# Designing a nanobody against YoeB

The target is the putative mRNA interferase YoeB from Burkholderiaceae: MMARGVKFLMPSWRDYHFWRGSDAKIFEKLTGLINECCRSPFKGTGKPERLKHEKAWSRRIDEKNRLVYDVTDELLVVFHCRGHYGDK

The starting nanobody, numbered sequentially along its chain: QWQLVESGGGLVQAGGSLRLSCTASGFTVSSYVMGWYRQTAGNEREWVAFIEPDGFTIYADSVKGRFTISRDNAKNTVYLQMNSLKPEDTAVYYCAALDENYIILGGEDAYWGQGTPVTVSS

Folding the sequences together gives this model.
Amino acid sequence: MMARGVKFLMPSWRDYHFWRGSDAKIFEKLTGLINECCRSPFKGTGKPERLKHEKAWSRRIDEKNRLVYDVTDELLVVFHCRGHYGDK
Amino acid sequence: QWQLVESGGGLVQAGGSLRLSCTASGFTVSSYVMGWYRQTAGNEREWVAFIEPDGFTIYADSVKGRFTISRDNAKNTVYLQMNSLKPEDTAVYYCAALDENYIILGGEDAYWGQGTPVTVSS
Repeated sequence: MMARGVKFLMPSWRDYHFWRGSDAKIFEKLTGLINECCRSPFKGTGKPERLKHEKAWSRRIDEKNRLVYDVTDELLVVFHCRGHYGDK
Repeated sequence: QWQLVESGGGLVQAGGSLRLSCTASGFTVSSYVMGWYRQTAGNEREWVAFIEPDGFTIYADSVKGRFTISRDNAKNTVYLQMNSLKPEDTAVYYCAALDENYIILGGEDAYWGQGTPVTVSS
């Protein structure tokens, strides 16, 4: 049971399906993080961090890739799920 | 004012086929992400298929290879061709229009049609 719906921006939607078709290990990790964030957006795996310059949070998918998201009462909003969000 | 009207639902035996139609008025289907969702009794709506403005299509794993989303821009209509139907495909099927810039899997702020019921008997 998911606590929130999931919203993808069009670029993050395309990258989500890129992982679905190209890397099963990353896709499994990504979907696990998304499901976890829907239940517990601020605690959990992947070293949750609030970003300094954006109203958003980050989770580590692996060394190269981050899930960047925000959350409302109703939605988890995925901004980014491939590569690093510009944290510098 | 926007309107979406679904049609083509009904009763069909397992292994059969149905073609659902969704005709839009008030907007152009090729300018939006158009989708089909379905809902069984006591459950949340689940996405089935999307077609993006550029024609790219995405399917849920449970229907991939059996269902095809398409559109006819001249008729401002979106279709869902459902083949090899199974009893678990029984649901009310809804057409939805979504923003061209994002996808919401649950369809929380989509514009919805009225739904067309599909029953697949064993």

Every structure and binding outcome here is predicted, not measured.

## Variant 1

Q: Good or bad for binding: F56S/Y59T/I103R? Binder F56 grazes target R14, and Y59 has a backbone hydrogen bond to target R20. I103 pairs backbones with target F8 and rests against M10 and W13.

A: Very bad, in the prediction. No reliable binding pose emerges. A charged arginine probably suits that hydrophobic patch poorly, though the other swaps may contribute.

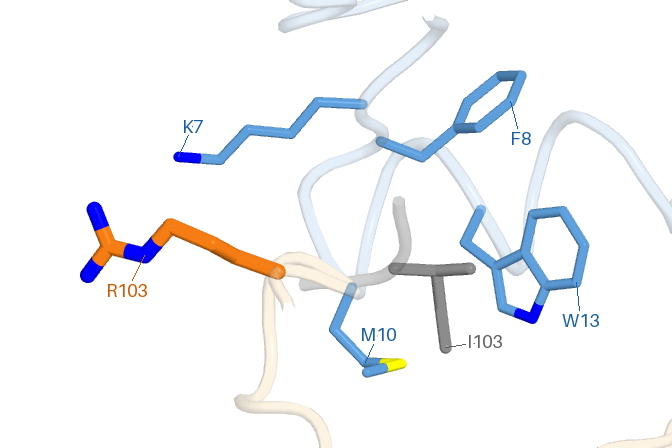
I103R overlaid on the earlier pose near target K7, F8, M10 and W13, with the old side chain gray, the new one orange and target residues blue. Throughout, dashed lines are the polar contacts of just the one model drawn; the text counts only contacts that most of the models share.

## Variant 2

Q: Does E52D/Y102T/I104T strengthen or weaken the complex? Binder E52 touches target M10 and forms a salt bridge with R14. Y102 lies against target K7 and L9, and I104 against K7.

A: It is predicted to strengthen it, and becomes the best design so far. The smaller residues keep those contacts, and binder D109 gains a salt bridge with target K7. Less bulk around that lysine may let the acid approach.

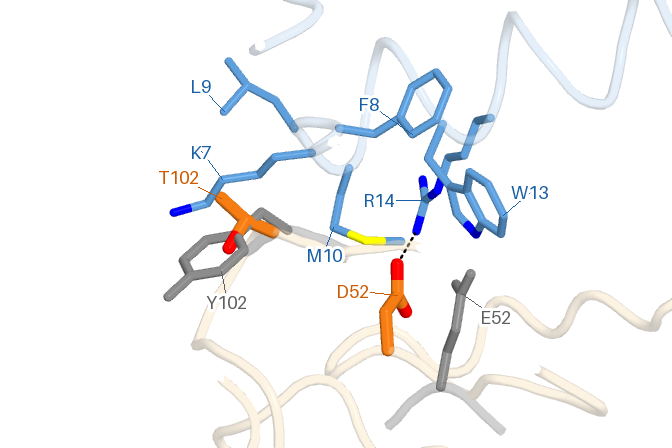
Y102T and E52D with target K7, F8, L9, M10, W13 and R14.

## Variant 3

Q: Does binding rise after I58F/I103V? Binder I58 sits against target W13 and H17, while I103 touches target M10 and W13 and pairs backbones with F8.

A: Yes, predicted binding rises sharply, and both swaps carry forward. F58 spreads along the target helix over M10, W13, R14 and H17. V103 keeps the backbone bond and contacts target F8 and W13, and binder K64 no longer sits near the like-charged target R20. Broader aromatic packing plausibly helps, but neither swap is tested alone.

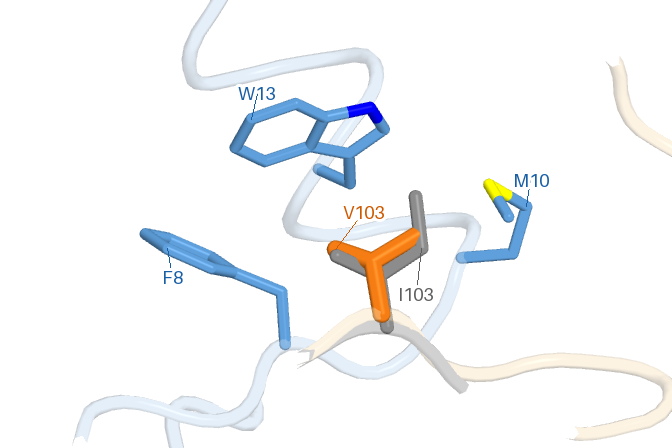
I103V with target F8, M10 and W13.

## Variant 4

Q: So if I introduce F58I/V103I/L105P, does binding go down? Binder F58 covers the target helix, and V103 touches target F8 and W13. L105 meets target V6, F8 and W13 and pairs backbones with V6.

A: Yes, modelled binding drops. I58 and I103 resume their earlier contacts, and P105 loses target V6 altogether. Proline has no backbone NH to donate, which likely adds a cost to undoing the previous swaps.

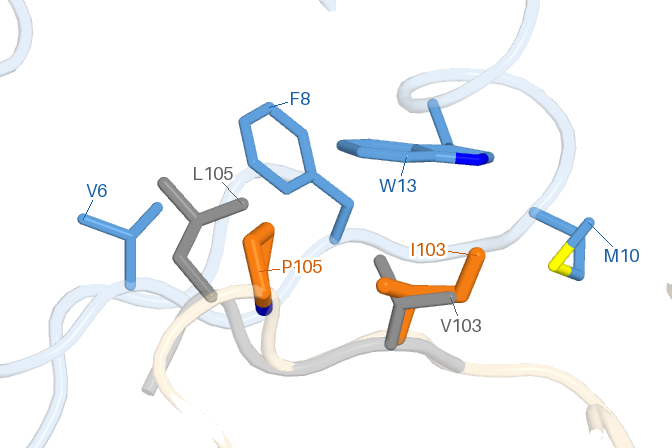
V103I and L105P with target V6, F8, M10 and W13.

## Variant 5

Q: Is the Y32A/F58I/N101D variant a stronger binder? Binder Y32 has no lasting target contact, F58 spans the helix, and N101 pairs backbones with target M10.

A: No, it is predicted to be much weaker. A32 stays uninvolved and D101 keeps the bond, but I58 reaches only target W13 and H17, and binder V103 stops packing against target F8. Thinner packing is a likely cause.

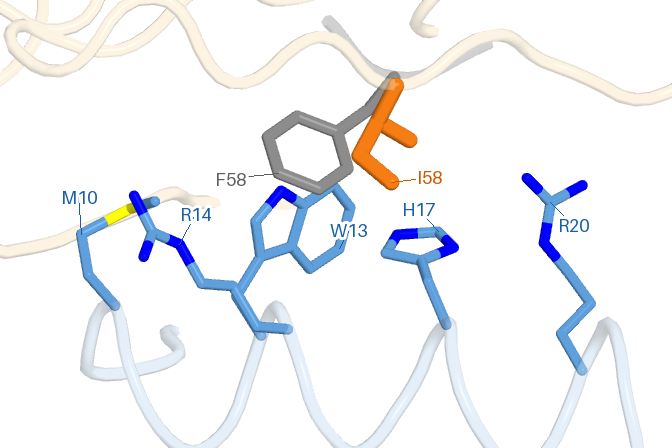
F58I with target M10, W13, R14, H17 and R20.

## Variant 6

Q: Good or bad for binding: Y59F/T102V? Binder Y59 bonds through its backbone to target R20, and T102 touches target K7 and L9.

A: Neither: predicted binding is about the same, and the swaps are not kept. F59 retains the bond, which needs no side-chain hydroxyl. V102 loses target L9, binder F58 loses target M10 and R14, and binder K64 nears R20. The contacts do not explain why this costs so little.

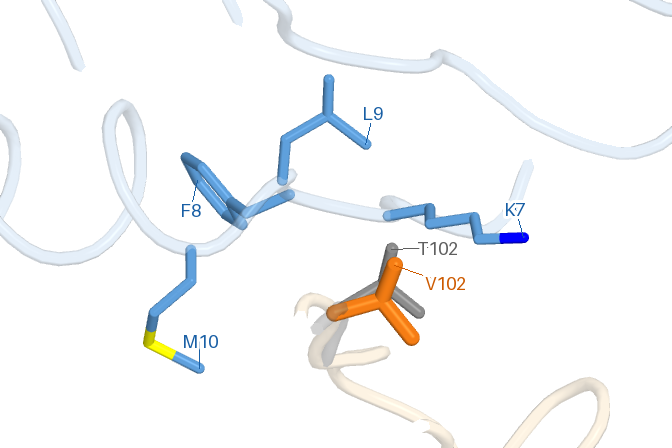
T102V with target K7, F8, L9 and M10.

## Variant 7

Q: Does F58G/Y59F/D109L strengthen or weaken the complex? Binder F58 lies along the helix, Y59 bonds to target R20, and D109 pairs with the charge of target K7.

A: It weakens it greatly in the model, leaving no dependable pose. Since Y59F is tolerated in variant 6, losing the ring at 58 or the salt bridge is the likelier cause.

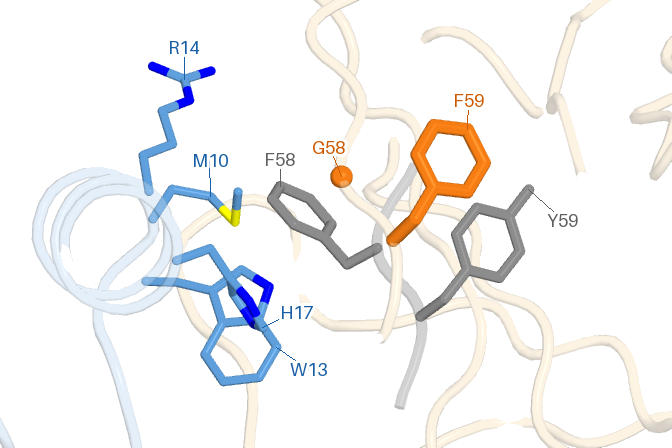
F58G and Y59F with target M10, W13, R14 and H17.

## Variant 8

Q: Does binding rise after D52N/T104H? Binder D52 forms a salt bridge with target R14, and T104 rests against target K7.

A: No, computed binding falls steeply, and the binder cannot be placed with confidence. Asparagine removes a charge that complements R14, and histidine may crowd K7.

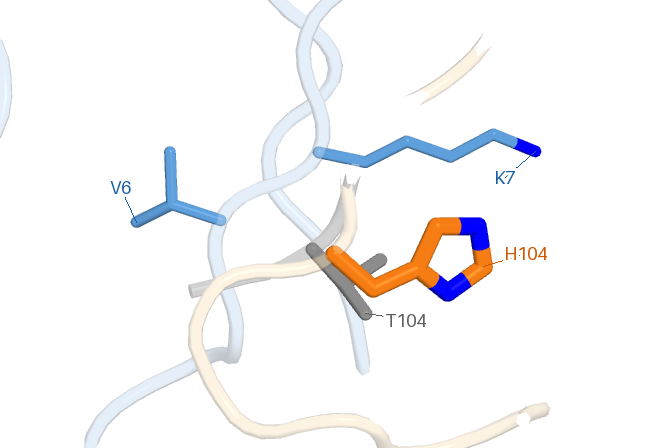
T104H with target V6 and K7.

## Variant 9

Q: If I introduce F58N/T104F/D109Q, does binding go down? Binder F58 covers the helix, while T104 touches target K7 and D109 forms a salt bridge with it.

A: Yes, predicted binding drops heavily, with no trustworthy pose. Lost aromatic packing, added bulk beside K7 and a missing negative charge could each contribute.

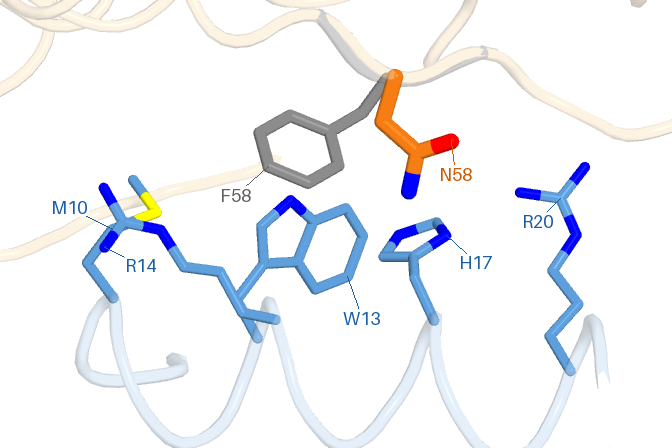
F58N overlaid on the earlier pose, with target M10, W13, R14, H17 and R20.

## Variant 10

Q: Is the Y59F/T102E/E108H variant a stronger binder? Binder Y59 bonds to target R20, T102 meets target K7 and L9, and E108 leans on target L75.

A: No, it is expected to be far weaker. Those contacts survive, and E102 even adds a salt bridge with K7, although binder K64 approaches R20. The contacts explain little here, but a new salt bridge evidently guarantees no gain.

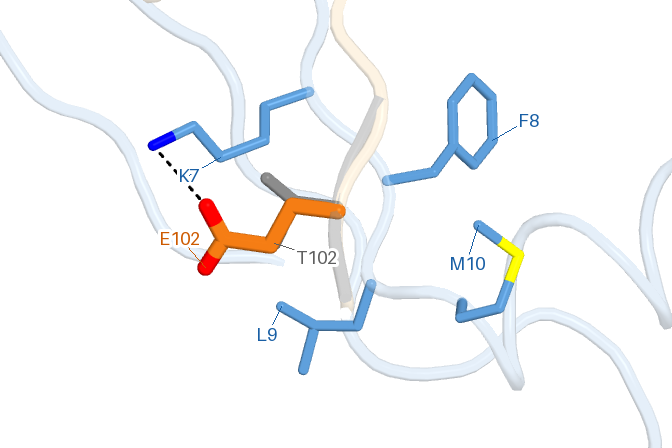
T102E with target K7, F8, L9 and M10.

## Variant 11

Q: Good or bad for binding: D54Q/F58W/E108Y? Binder D54 forms a salt bridge with target R14, F58 spans target M10, W13, R14 and H17, and E108 touches target L75.

A: Bad, by prediction. Q54 only brushes R14, and W58 loses that arginine while keeping its other helix contacts. Y108 adds target E74, which apparently cannot offset the looser hold on R14.

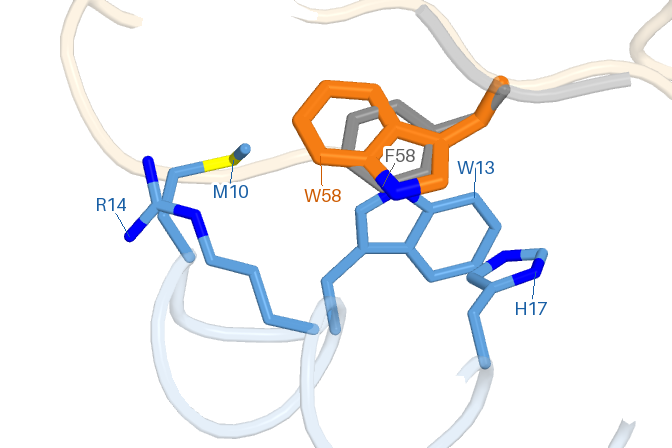
F58W with target M10, W13, R14 and H17.

## Variant 12

Q: Does F50R/D54Y/Y59D strengthen or weaken the complex? Binder F50 sits against target W13, D54 pairs with target R14, and Y59 bonds to target R20.

A: It severely weakens the modelled complex, and no clear pose remains. Putting a charge beside W13 while removing an acid from R14 probably mismatches both parts of the helix.

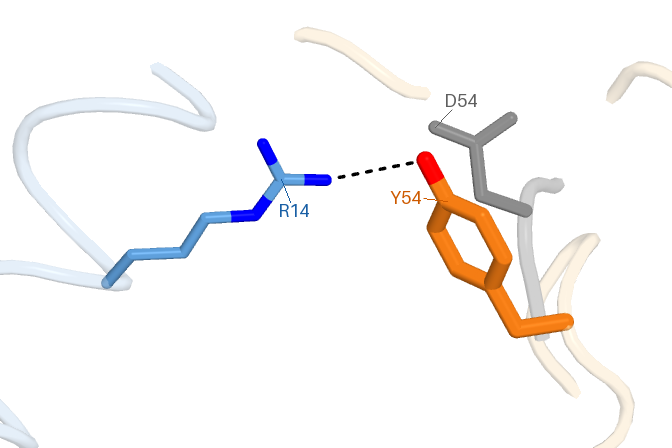
D54Y with target R14.

## Variant 13

Q: Does binding rise after F58I/T104I/E108P? Binder F58 covers the helix, T104 touches target K7, and E108 touches target L75.

A: No, predicted binding falls a long way, and the pose is uncertain. Both isoleucines undo swaps from earlier gains, and proline may distort the binder's CDR3 loop.

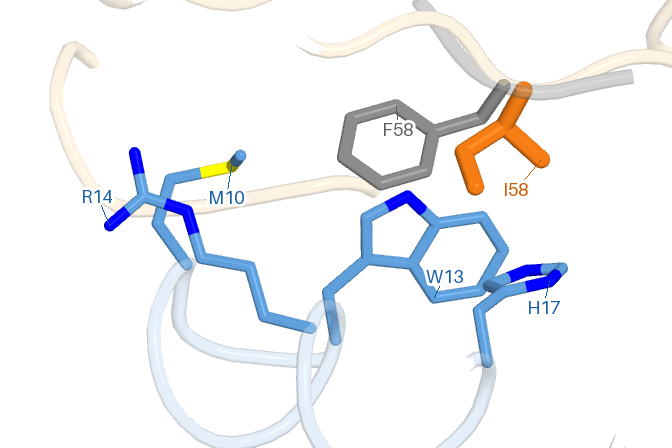
F58I with target M10, W13, R14 and H17.

## Variant 14

Q: So if I introduce D52E/L105W/E108L, does binding go down? Binder D52 pairs with target R14, L105 fits against target V6, F8 and W13, and E108 meets target L75.

A: Yes, computed binding drops sharply, without a convincing pose. Tryptophan may be too large for position 105, though the other swaps could matter as much.

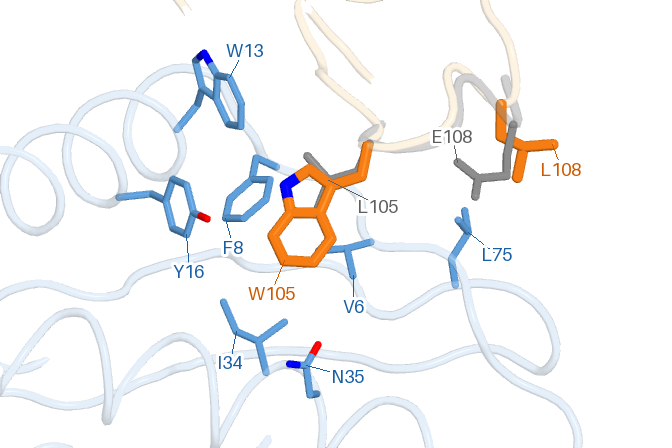
L105W and E108L with target V6, F8, W13, Y16, I34, N35 and L75.

## Variant 15

Q: Is the D52E/E108R variant a stronger binder? Binder D52 forms a salt bridge with target R14, and E108 rests on target L75.

A: No, it is predicted to be much weaker. E52 keeps the bridge and touches target M10, while R108 trades L75 for a hydrogen bond to the backbone of target E74. Binder F58 loses M10, and binder V103 loses its packing against target F8. The longer acid or the charge reversal may unsettle the fit.

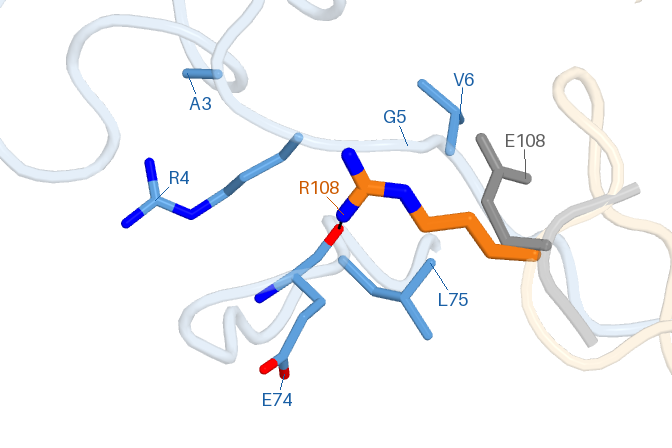
E108R with target A3, R4, G5, V6, E74 and L75.

## Variant 16

Q: Good or bad for binding: F56H/T104I? Binder F56 lies against target R14, and T104 against target K7.

A: Very bad, according to the model, which finds no reliable pose. Histidine may cover the arginine less well than phenylalanine. The starting design does dock with I104, so isoleucine is not ruled out there, but it may share the blame.

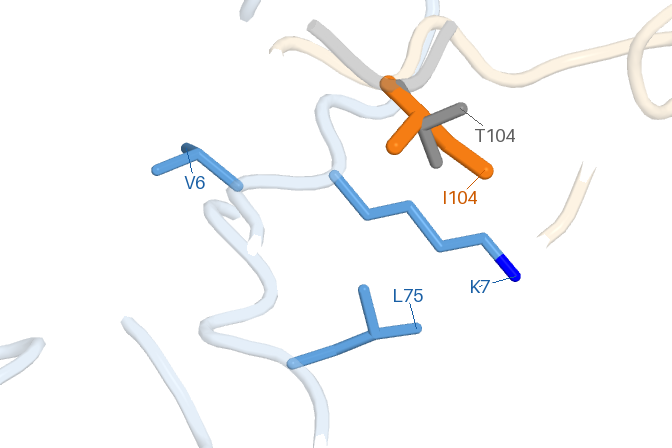
T104I with target V6, K7 and L75.

## Variant 17

Q: Does F58W/T102Q/E108D strengthen or weaken the complex? Binder F58 spans the helix, T102 meets target K7 and L9, and E108 meets target L75.

A: It is predicted to weaken it. Q102 and D108 keep those contacts, but W58 again misses target R14, and binder K64 nears target R20. Tryptophan may fit this helix less neatly than phenylalanine.

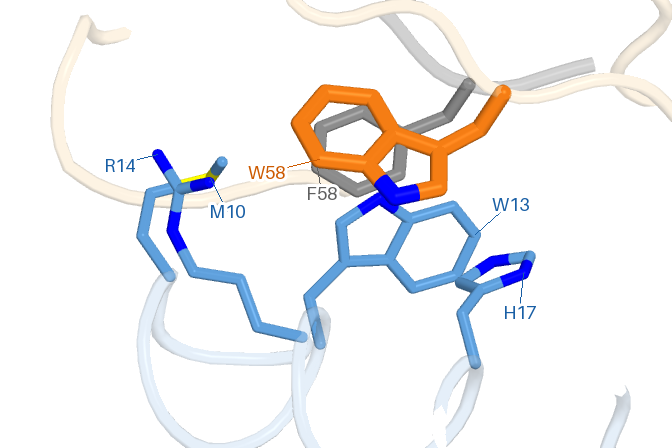
F58W with target M10, W13, R14 and H17.

## Variant 18

Q: Does binding rise after N101D/T102F/L105V? Binder N101 pairs backbones with target M10, and T102 touches target K7 and L9. L105 pairs backbones with target V6 and contacts V6, F8 and W13.

A: Yes, predicted binding rises, and the swaps are kept. F102 reaches across target K7, F8, L9, V77 and F79. Both backbone bonds persist, V105 gives up side-chain contact with V6, and binder V103 gains target M10. The ring's wider hydrophobic coverage is the likeliest reason, though it is not isolated.

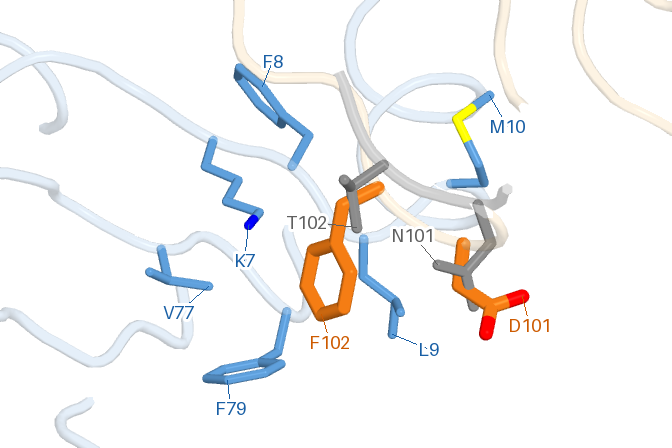
T102F and N101D with target K7, F8, L9, M10, V77 and F79.

## What the predictions favor

Variant 18 is the best design overall, carrying E52D/I58F/N101D/Y102F/I103V/I104T/L105V, and is predicted to bind far better than the start.

Its sequence: QWQLVESGGGLVQAGGSLRLSCTASGFTVSSYVMGWYRQTAGNEREWVAFIDPDGFTFYADSVKGRFTISRDNAKNTVYLQMNSLKPEDTAVYYCAALDEDFVTVGGEDAYWGQGTPVTVSS

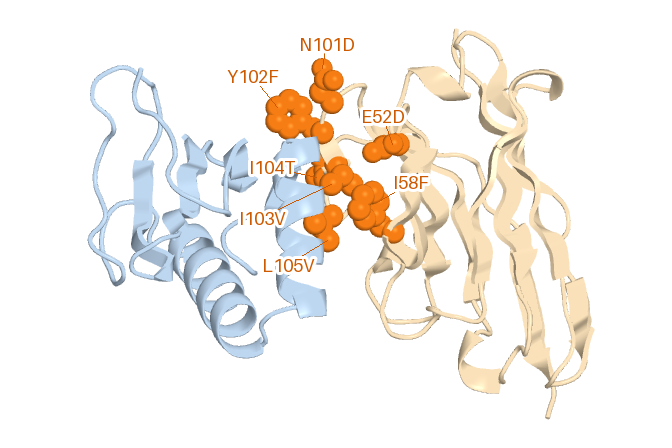
The final complex, with the target pale blue, the binder pale orange and side chains that differ from the start as orange spheres.

On the target helix, the predictions favor aromatic rings flanked by acids. Binder W47, F50 and F58 gather around target W13, and every variant replacing F58 fares worse. Binder D52 and D54 pair with target R14, which binder F56 also covers, while binder D61 and the backbone of Y59 hold target R20.

Along the target strand, they favor backbone pairing from binder positions 101, 103 and 105 to target M10, F8 and V6. The preferred side chains are phenylalanine at 102 and compact, branched residues at 103 to 105, with binder D109 meeting target K7 and binder E108 resting on target L75.

They disfavor positive charges beside target W13, removal of the acids facing target R14 or K7, bulky residues at binder 104, proline or tryptophan at 105, and replacement of E108. Because every variant combines swaps, each of these preferences remains an inference.